Variants of a minibinder against a nuclear transport factor 2 family protein

The target was a nuclear transport factor 2 family protein from Gammaproteobacteria: MISLGAQAKADCTTSCQLSKVNQYFDALDTVSYKGSTVADIDALISLMHDEVKYEHIEYQANFDKPAWRRAFLRNLESGRYDSATSREIRVLRTIPGKSHIAVEYAYGVNQADGSWQQQEPMLAVFGFKDGKISLIRELW

The starting design was an 85-residue minibinder: SKEAQELLNDFIVMAIHLPEPDGKAARLFRQLIKAVREEVRNPSPEAKAKRDAILRKLMKAVGLDPSESGVLASALLAKHRANSQ

In silico complex, binder last:
């Protein structure tokens, strides 16, 4: 009999991985909106593997899960999210591969007429391990 | 140093993920890196003053203590000097 833990790991294929990417950006939007809480930060962080690495290639910035959580907490505690605007992050295109997904995404401003004014598109690569995000590599 | 790298990491997360109407922090961050690269390429008091002005504006935007500007500037310059060698 396959254990629940082993079955969950074996079941995170491309569809599961695409879902994690969308959940990540939705959680990031939630954290970045006024009224967000420590629980919202932890919901975002829970999508990440314990060994997750965030890498910003151009600036050679690297941080792990605890450093990431610390930075979001500092932003929350400093009131940075209190001035949230009508904005939304959208995934524009994905290119799935083996255990990785290349993503084109953009911030945008929601307009009074219901339109979404897209800003500059950005590229990232997401990696996955054990059904969780293990790599976020930004190329902008 | 480890402390300088952690400060730089916090700085980047704050600049990338700040909610703002027109992406002001993200623009200031890109201007800062351009000014840092220009200062590394052509050191001068004018280049330093330009980089300092941008850095202090961005630090205020992300709520970092201005007393840390020297540490952050040194970390940015060292990183970009190593990359240009």
């Amino acid at each position: 009999m396959i254990s629940l833990g082993a079955q969950a790991k074996a079941d995170c294929t491309t569809s599961c991985q695409l879902s994690k990417v969308n959940q990540y950006f939705d959680a990031l939007d939630t954290v970045s909106y006024k009224g967000s809480t420590v629980a919202d930060i932890d919901a975002l962080i829970s999508l990440m593997h314990d060994e997750v690495k965030y890498e910003h290639i151009e600036y050679q910035a690297n941080f792990d899960k605890p450093a990431w959580r610390r930075a979001f907490l500092r932003n929350l505690e400093s009131g940075r999210y209190d001035s949230a605007t009508s904005r939304e992050i959208r995934v524009l295109r994905t290119i799935p591969g083996k255990s990785h997904i290349a993503v084109e995404y953009a911030y945008g401003v929601n307009q009074a007429d219901g339109s979404w004014q897209q800003q500059e598109p950005m590229l990232a690569v997401f990696g996955f391990k054990d059904g969780k995000i293990s790599l976020i590599r930004e190329l902008w | 140093s480890k402390e300088a790298q952690e400060l730089l990491n916090d700085f980047i997360v704050m600049a990338i993920h700040l909610p703002e109407p027109d992406g002001k922090a993200a623009r200031l961050f890109r201007q800062l890196i351009k000014a840092v690269r220009e200062e590394v390429r052509n050191p001068s008091p004018e280049a330093k003053a330009k980089r300092d002005a941008i850095l202090r504006k961005l630090m205020k935007a992300v709520g970092l203590d201005p007393s840390e500007s020297g540490v952050l500037a040194s970390a940015l310059l060292a990183k970009h000097r190593a990359n240009s060698q």

The target site included an aromatic-rich surface (Tyr54, Tyr59, Phe63, Phe72, Tyr107, Trp140), helical residues Arg74 and Arg80, and a loop bearing Ser83 to Thr85. Each mutant was made from, and compared with, the best design so far, called the template. All structures and outcomes were computed, so they are likely but unverified predictions.

With isoleucine 12 changed to leucine and glutamate 20 to glutamine, the complex was predicted to be tighter than the starting one. Leu12, in the binder's first helix, kept the contact with target Ala61 and also reached Phe63, while position 20 had no stable partner before or after. Better nonpolar packing may have helped, but the edits were not separated. Both entered the template.

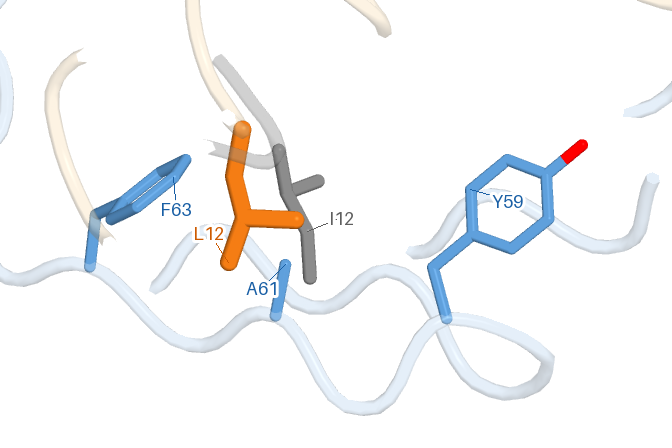
Isoleucine 12 to leucine, with the old side chain gray, the new one orange, and target Tyr59, Ala61 and Phe63 blue. Each close-up shows one of several predicted models, with close polar atoms joined by dashes; the text goes by what most predictions agree on, which may be fewer bonds.

With histidine 17 changed to aspartate, the binder was predicted to grip the target worse. His17, in the loop after the first helix, had lain against target Leu28, Tyr54 and Phe72 and hydrogen-bonded to Trp68 and Tyr107. The mutant could not be placed reliably and was dropped; these largely nonpolar surroundings probably disfavored a negative charge.

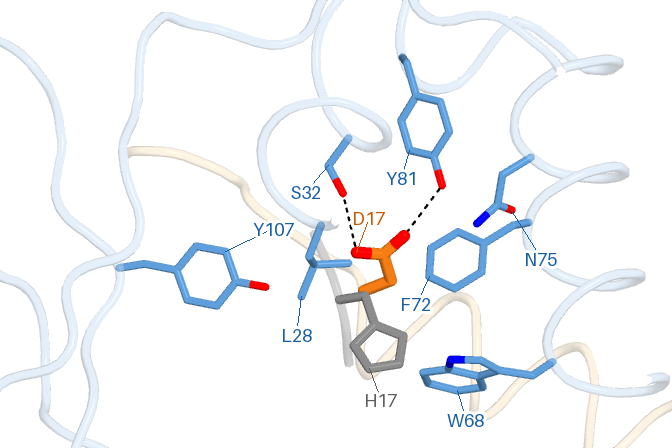
Histidine 17 to aspartate, among target Leu28, Trp68, Phe72 and Tyr107.

After valine 62 was changed to glutamate, predicted binding fell, and the template stood. Binder loop residue Val62 had only grazed target Arg80, and the mutant had no dependable binding position, so the contacts did not explain the loss.

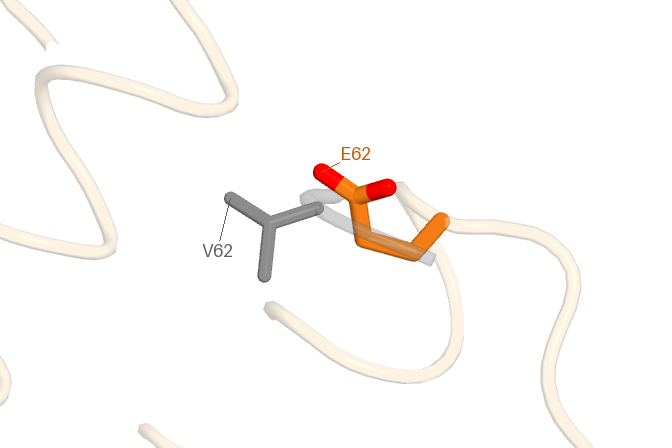
Valine 62 to glutamate, overlaid on the template's pose, with no target residue near enough to draw.

Versus the template, the leucine 18 to proline mutant was predicted to be a far stronger binder, and replaced it. Leu18 had rested on target Ser32 and Tyr81, whereas Pro18 merely brushed Arg87 and Tyr107. However, binder His17 gained a side-chain hydrogen bond to target Tyr107 while leaving Phe72, and binder Pro19 gained contact with target Ala84 and a backbone hydrogen bond with Thr85. Proline restricts the backbone and may have set the loop in a shape that suited its neighbors.

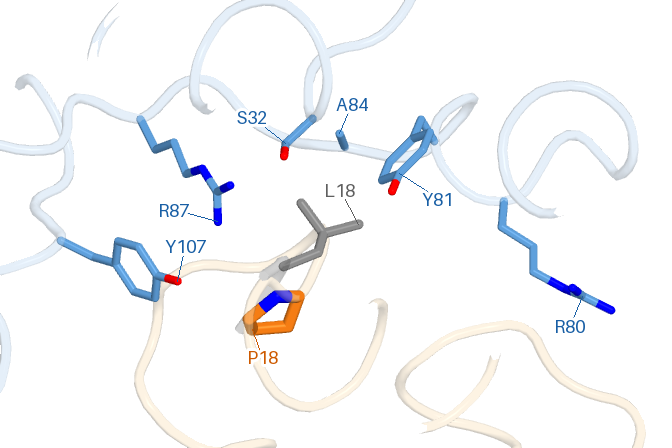
Leucine 18 to proline, with target Ser32, Tyr81, Arg87 and Tyr107.

Changing leucine 64 to phenylalanine gave a gain in computed affinity and was carried forward. Both side chains at this binder loop position lay against target Arg80. An aromatic ring can stack on arginine's flat, charged group, which may explain the gain.

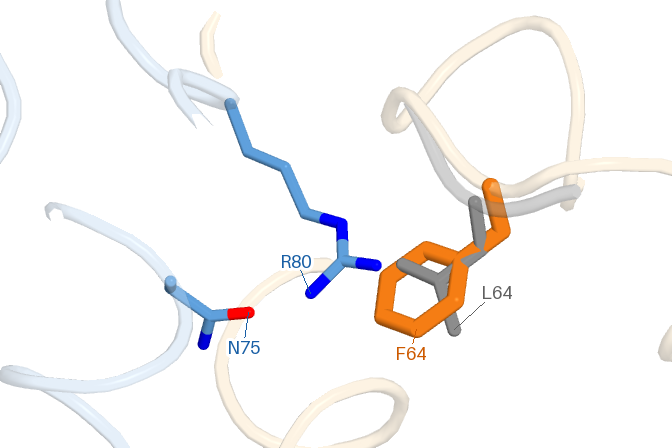
Leucine 64 to phenylalanine, with target Asn75 and Arg80.

The modelled complex with the lysine 79 to valine mutant was about as tight as the template's, and the edit was not kept. Val79, in the binder's fourth helix, still touched target Gln60 but lost lysine's hydrogen bond to its backbone, suggesting that this bond contributed little.

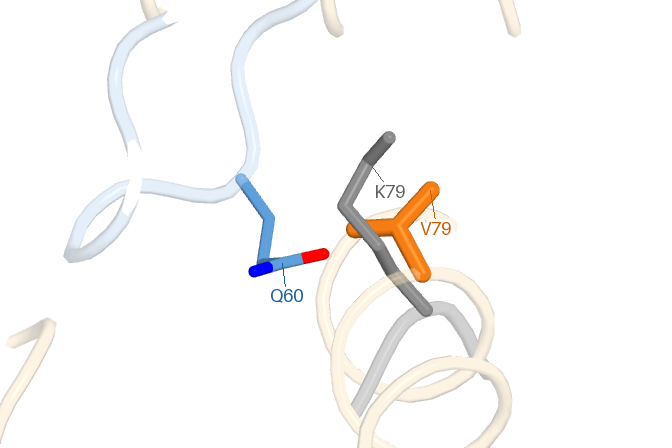
Lysine 79 to valine, beside target Gln60.

With histidine 17 changed to isoleucine and glycine 23 to glutamate, the predicted grip was far worse, and neither edit was retained. Ile17 met target Leu28 and Phe72 but lost the hydrogen bond to Tyr107. Gly23 had skimmed target Gln119, while Glu23 found no lasting partner. Either isoleucine's branching or the loss of glycine's flexibility could have strained the loop.

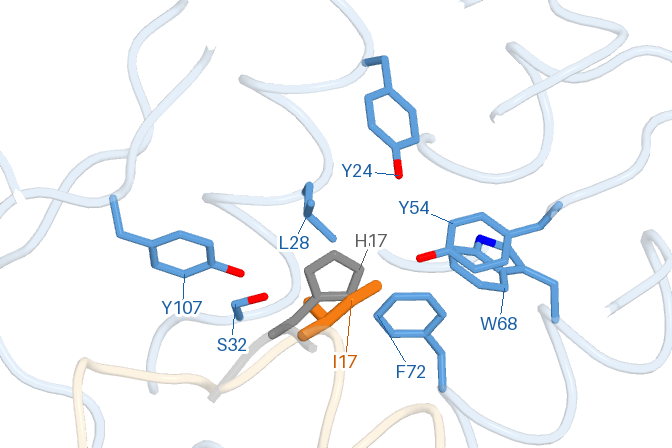
Histidine 17 to isoleucine, among target Leu28, Phe72 and Tyr107.

With histidine 17 changed to leucine, predicted binding stayed roughly level, leaving the template unchanged. Leu17 exchanged target Leu28 and Tyr107 for Tyr54, Phe63, Trp68 and Phe72. The binder shifted, and its Asp10 gained a salt bridge to target Arg70. Packing among the aromatic rings may have offset the lost hydrogen bond.

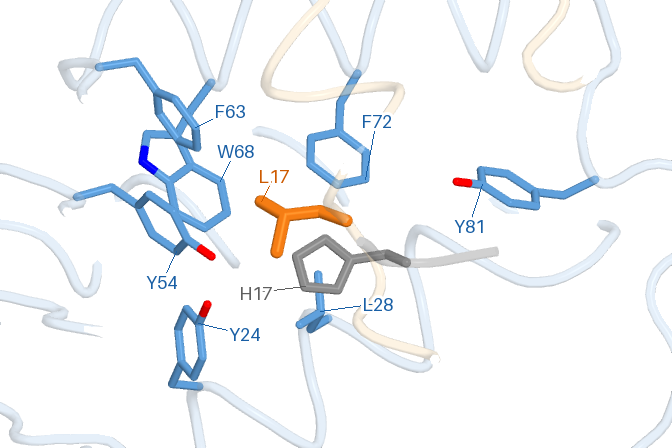
Histidine 17 to leucine, among target Tyr54, Phe63, Trp68 and Phe72.

The mutant combining aspartate 10 to asparagine with isoleucine 16 to histidine was predicted to be much the weaker binder and was set aside. Neutral Asn10 lost the salt bridge to target Arg74. Ile16 had nestled against target Tyr54, His56, Tyr59 and Trp140, whereas His16 hydrogen-bonded to Tyr54, Glu138 and Trp140. The new bonds apparently could not repay the lost charge pairing, nonpolar packing, or both.

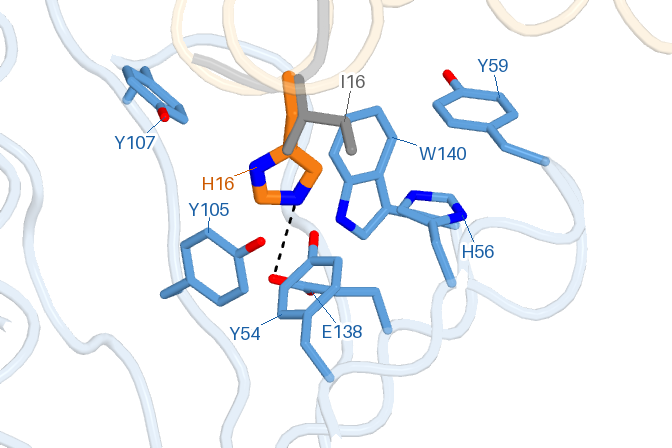
Isoleucine 16 to histidine, among target Tyr54, His56, Tyr59, Glu138 and Trp140.

Changing lysine 79 to tyrosine produced no appreciable change in computed affinity, so lysine remained. Tyr79 preserved both the packing and the hydrogen bond with target Gln60, although binder Asn83 lost its own bond to that residue. A positive charge seemed unnecessary here.

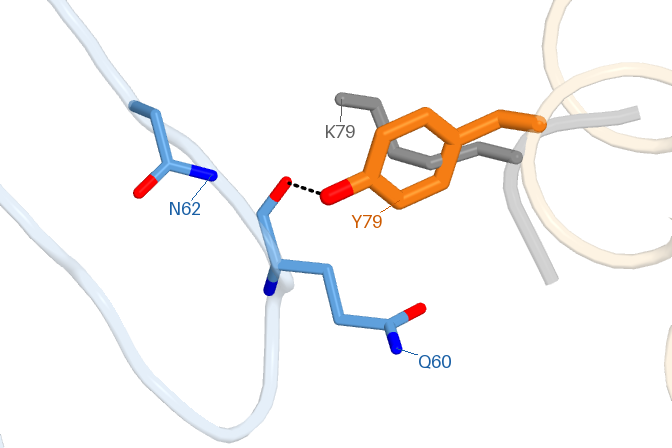
Lysine 79 to tyrosine, with target Gln60 and Asn62.

With methionine 14 changed to lysine and proline 19 to isoleucine, the complex was predicted to be far less tight, and both edits were discarded. Lys14 kept methionine's contacts with target Asn75, Arg80 and Tyr81 and added a hydrogen bond to the Arg80 backbone. Ile19 touched target Ser83, giving up Ala84 and the backbone bond with Thr85. A positive charge beside arginine, a rearranged loop, or both may have been responsible.

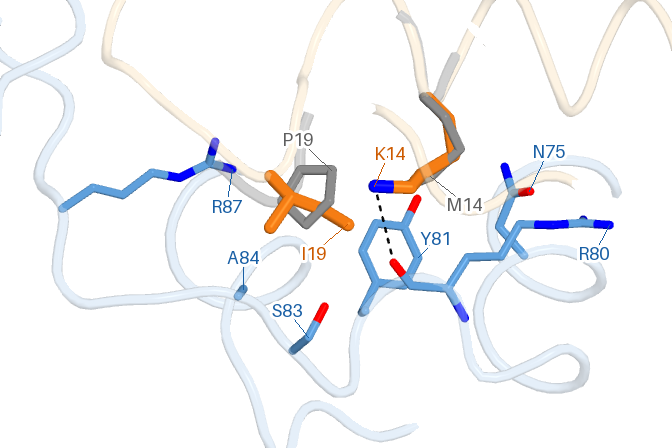
Proline 19 to isoleucine and methionine 14 to lysine, with target Asn75, Arg80, Tyr81, Ser83 and Ala84.

With asparagine 83 changed to lysine, the binder was expected to grip about as well, and the template was retained. Lys83, in the fourth helix, stayed against target Gln60 without asparagine's hydrogen bond, which therefore appeared dispensable.

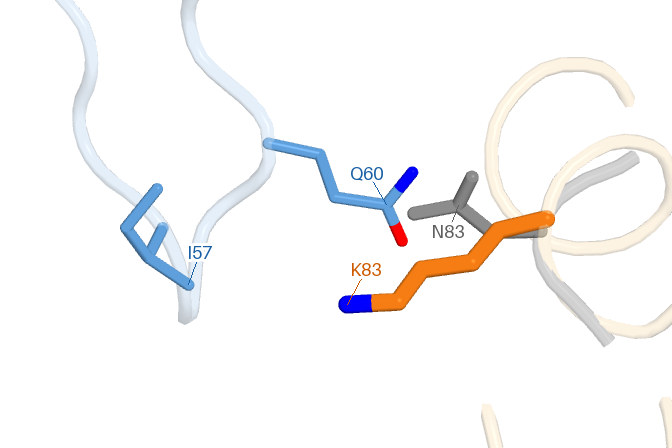
Asparagine 83 to lysine, with target Ile57 and Gln60.

When phenylalanine 29 was changed to glycine, predicted binding rose, and this mutant became the template. Phe29, in the second helix, had pressed on target Tyr59, which Gly29 scarcely reached. Binder Leu12 and Ile33 now met that tyrosine, and binder Arg37 hydrogen-bonded to the backbone of target Glu58. Removing the ring may have let the helices settle closer to the target.

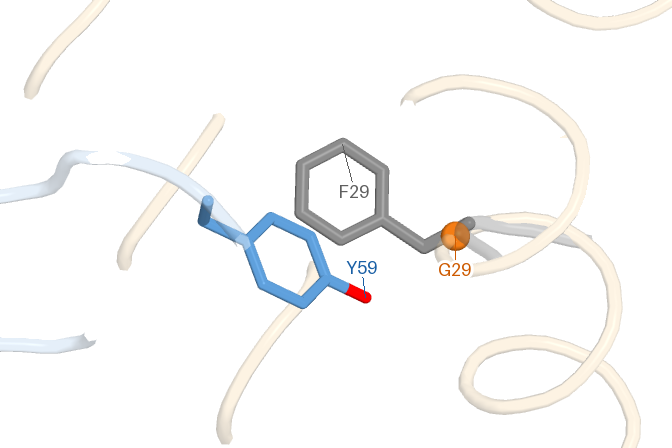
Phenylalanine 29 to glycine, beside target Tyr59.

Versus the template, the mutant with glutamine 20 changed to glutamate and alanine 26 to arginine was predicted to be about equally good, and was not adopted. By this stage Gln20 hydrogen-bonded to target Ser83 and lay against Thr85; Glu20 lost those interactions. Ala26 had hardly touched target Tyr59, whereas Arg26 reached Tyr107, Met122 and Trp140 and hydrogen-bonded to Gln119. The added contacts brought no evident net benefit.

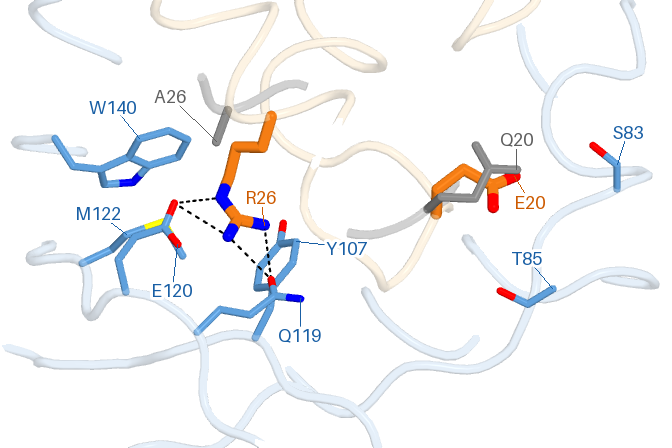
Alanine 26 to arginine and glutamine 20 to glutamate, with target Ser83, Thr85, Tyr107, Gln119, Met122 and Trp140.

Changing lysine 79 to valine, now in the Gly29 template, left computed affinity essentially unchanged and was not carried forward. Val79 again lost the hydrogen bond to target Gln60, while binder His80 gained one to the backbone of target Tyr59. The position appeared tolerant in both templates.

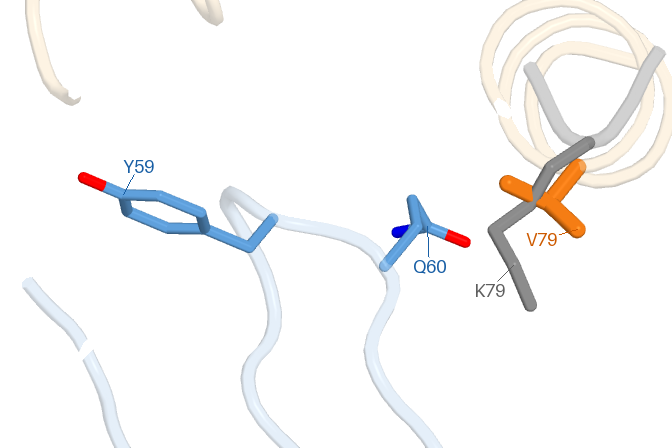
Lysine 79 to valine, with target Tyr59 and Gln60.

The complex carrying glutamine 20 to glutamate alone was predicted to be about as tight as the template's, and glutamine stayed. Glu20 let go of target Ser83 and Thr85, and binder Pro19 lost its bond to the latter. New contacts from binder Ile16 and His17 to target Tyr107 may have compensated. The result hinted that Leu12 had supplied the first mutant's gain, though the template had since changed.

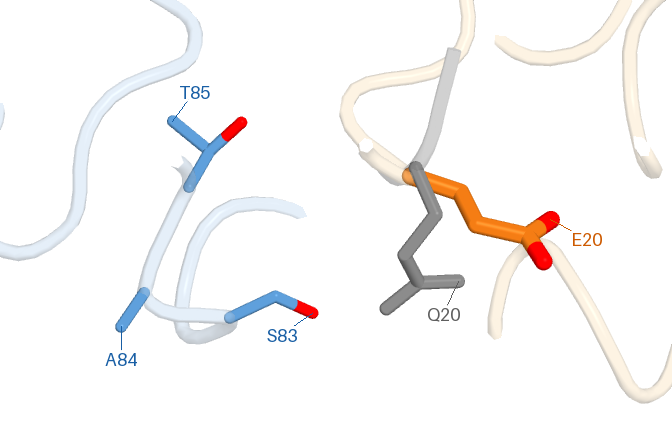
Glutamine 20 to glutamate, with target Ser83, Ala84 and Thr85.

With proline 19 changed to glutamate, the modelled grip was far worse, so proline was kept. Pro19 had sat against target Ala84, its backbone hydrogen-bonded to Thr85 and Arg87. Glu19 bonded to target Ser83 instead. As isoleucine had also moved there, proline's ring probably helped hold the binder loop in register.

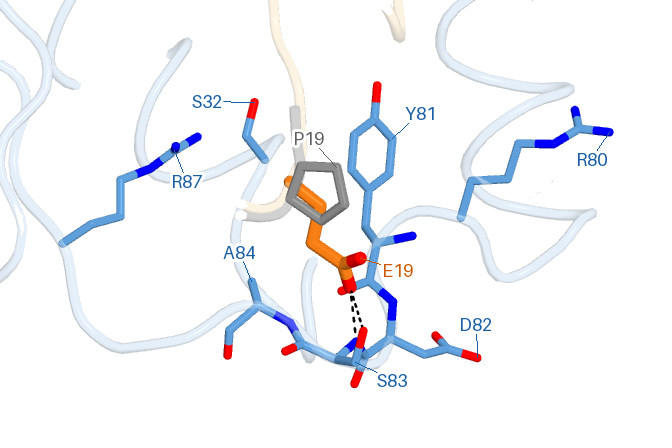
Proline 19 to glutamate, with target Ser83, Ala84 and Arg87.

The best design overall carried Leu12, Pro18, Gln20, Gly29 and Phe64, and was predicted to bind far better than the start, with a confidently modelled interface: SKEAQELLNDFLVMAIHPPQPDGKAARLGRQLIKAVREEVRNPSPEAKAKRDAILRKLMKAVGFDPSESGVLASALLAKHRANSQ

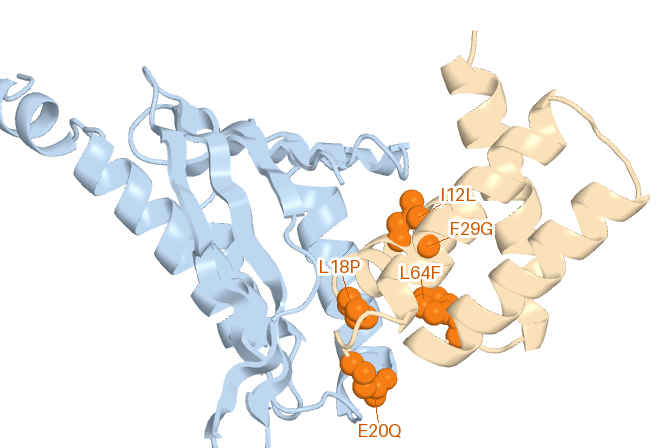
The final complex, with the target pale blue, the binder pale orange, and side chains differing from the start as orange spheres.

Overall, the predictions favored a binder whose first helix laid nonpolar Leu12, Val13 and Ile16 on the target's aromatic surface, with Met14 near target Tyr81 and acidic Glu6 and Asp10 paired with target Arg74. They favored prolines at binder positions 18 and 19, histidine or leucine at 17, glycine over a bulky ring at 29, and an aromatic side chain at 64 against target Arg80. Binder positions 20, 79 and 83 tolerated the alternatives tried, even when hydrogen bonds were lost.

The predictions argued against acidic side chains at binder positions 17, 19 and 62. They also strongly disfavored Ile17 with Glu23, Asn10 with His16, and Lys14 with Ile19, although the cost within each pair was not resolved.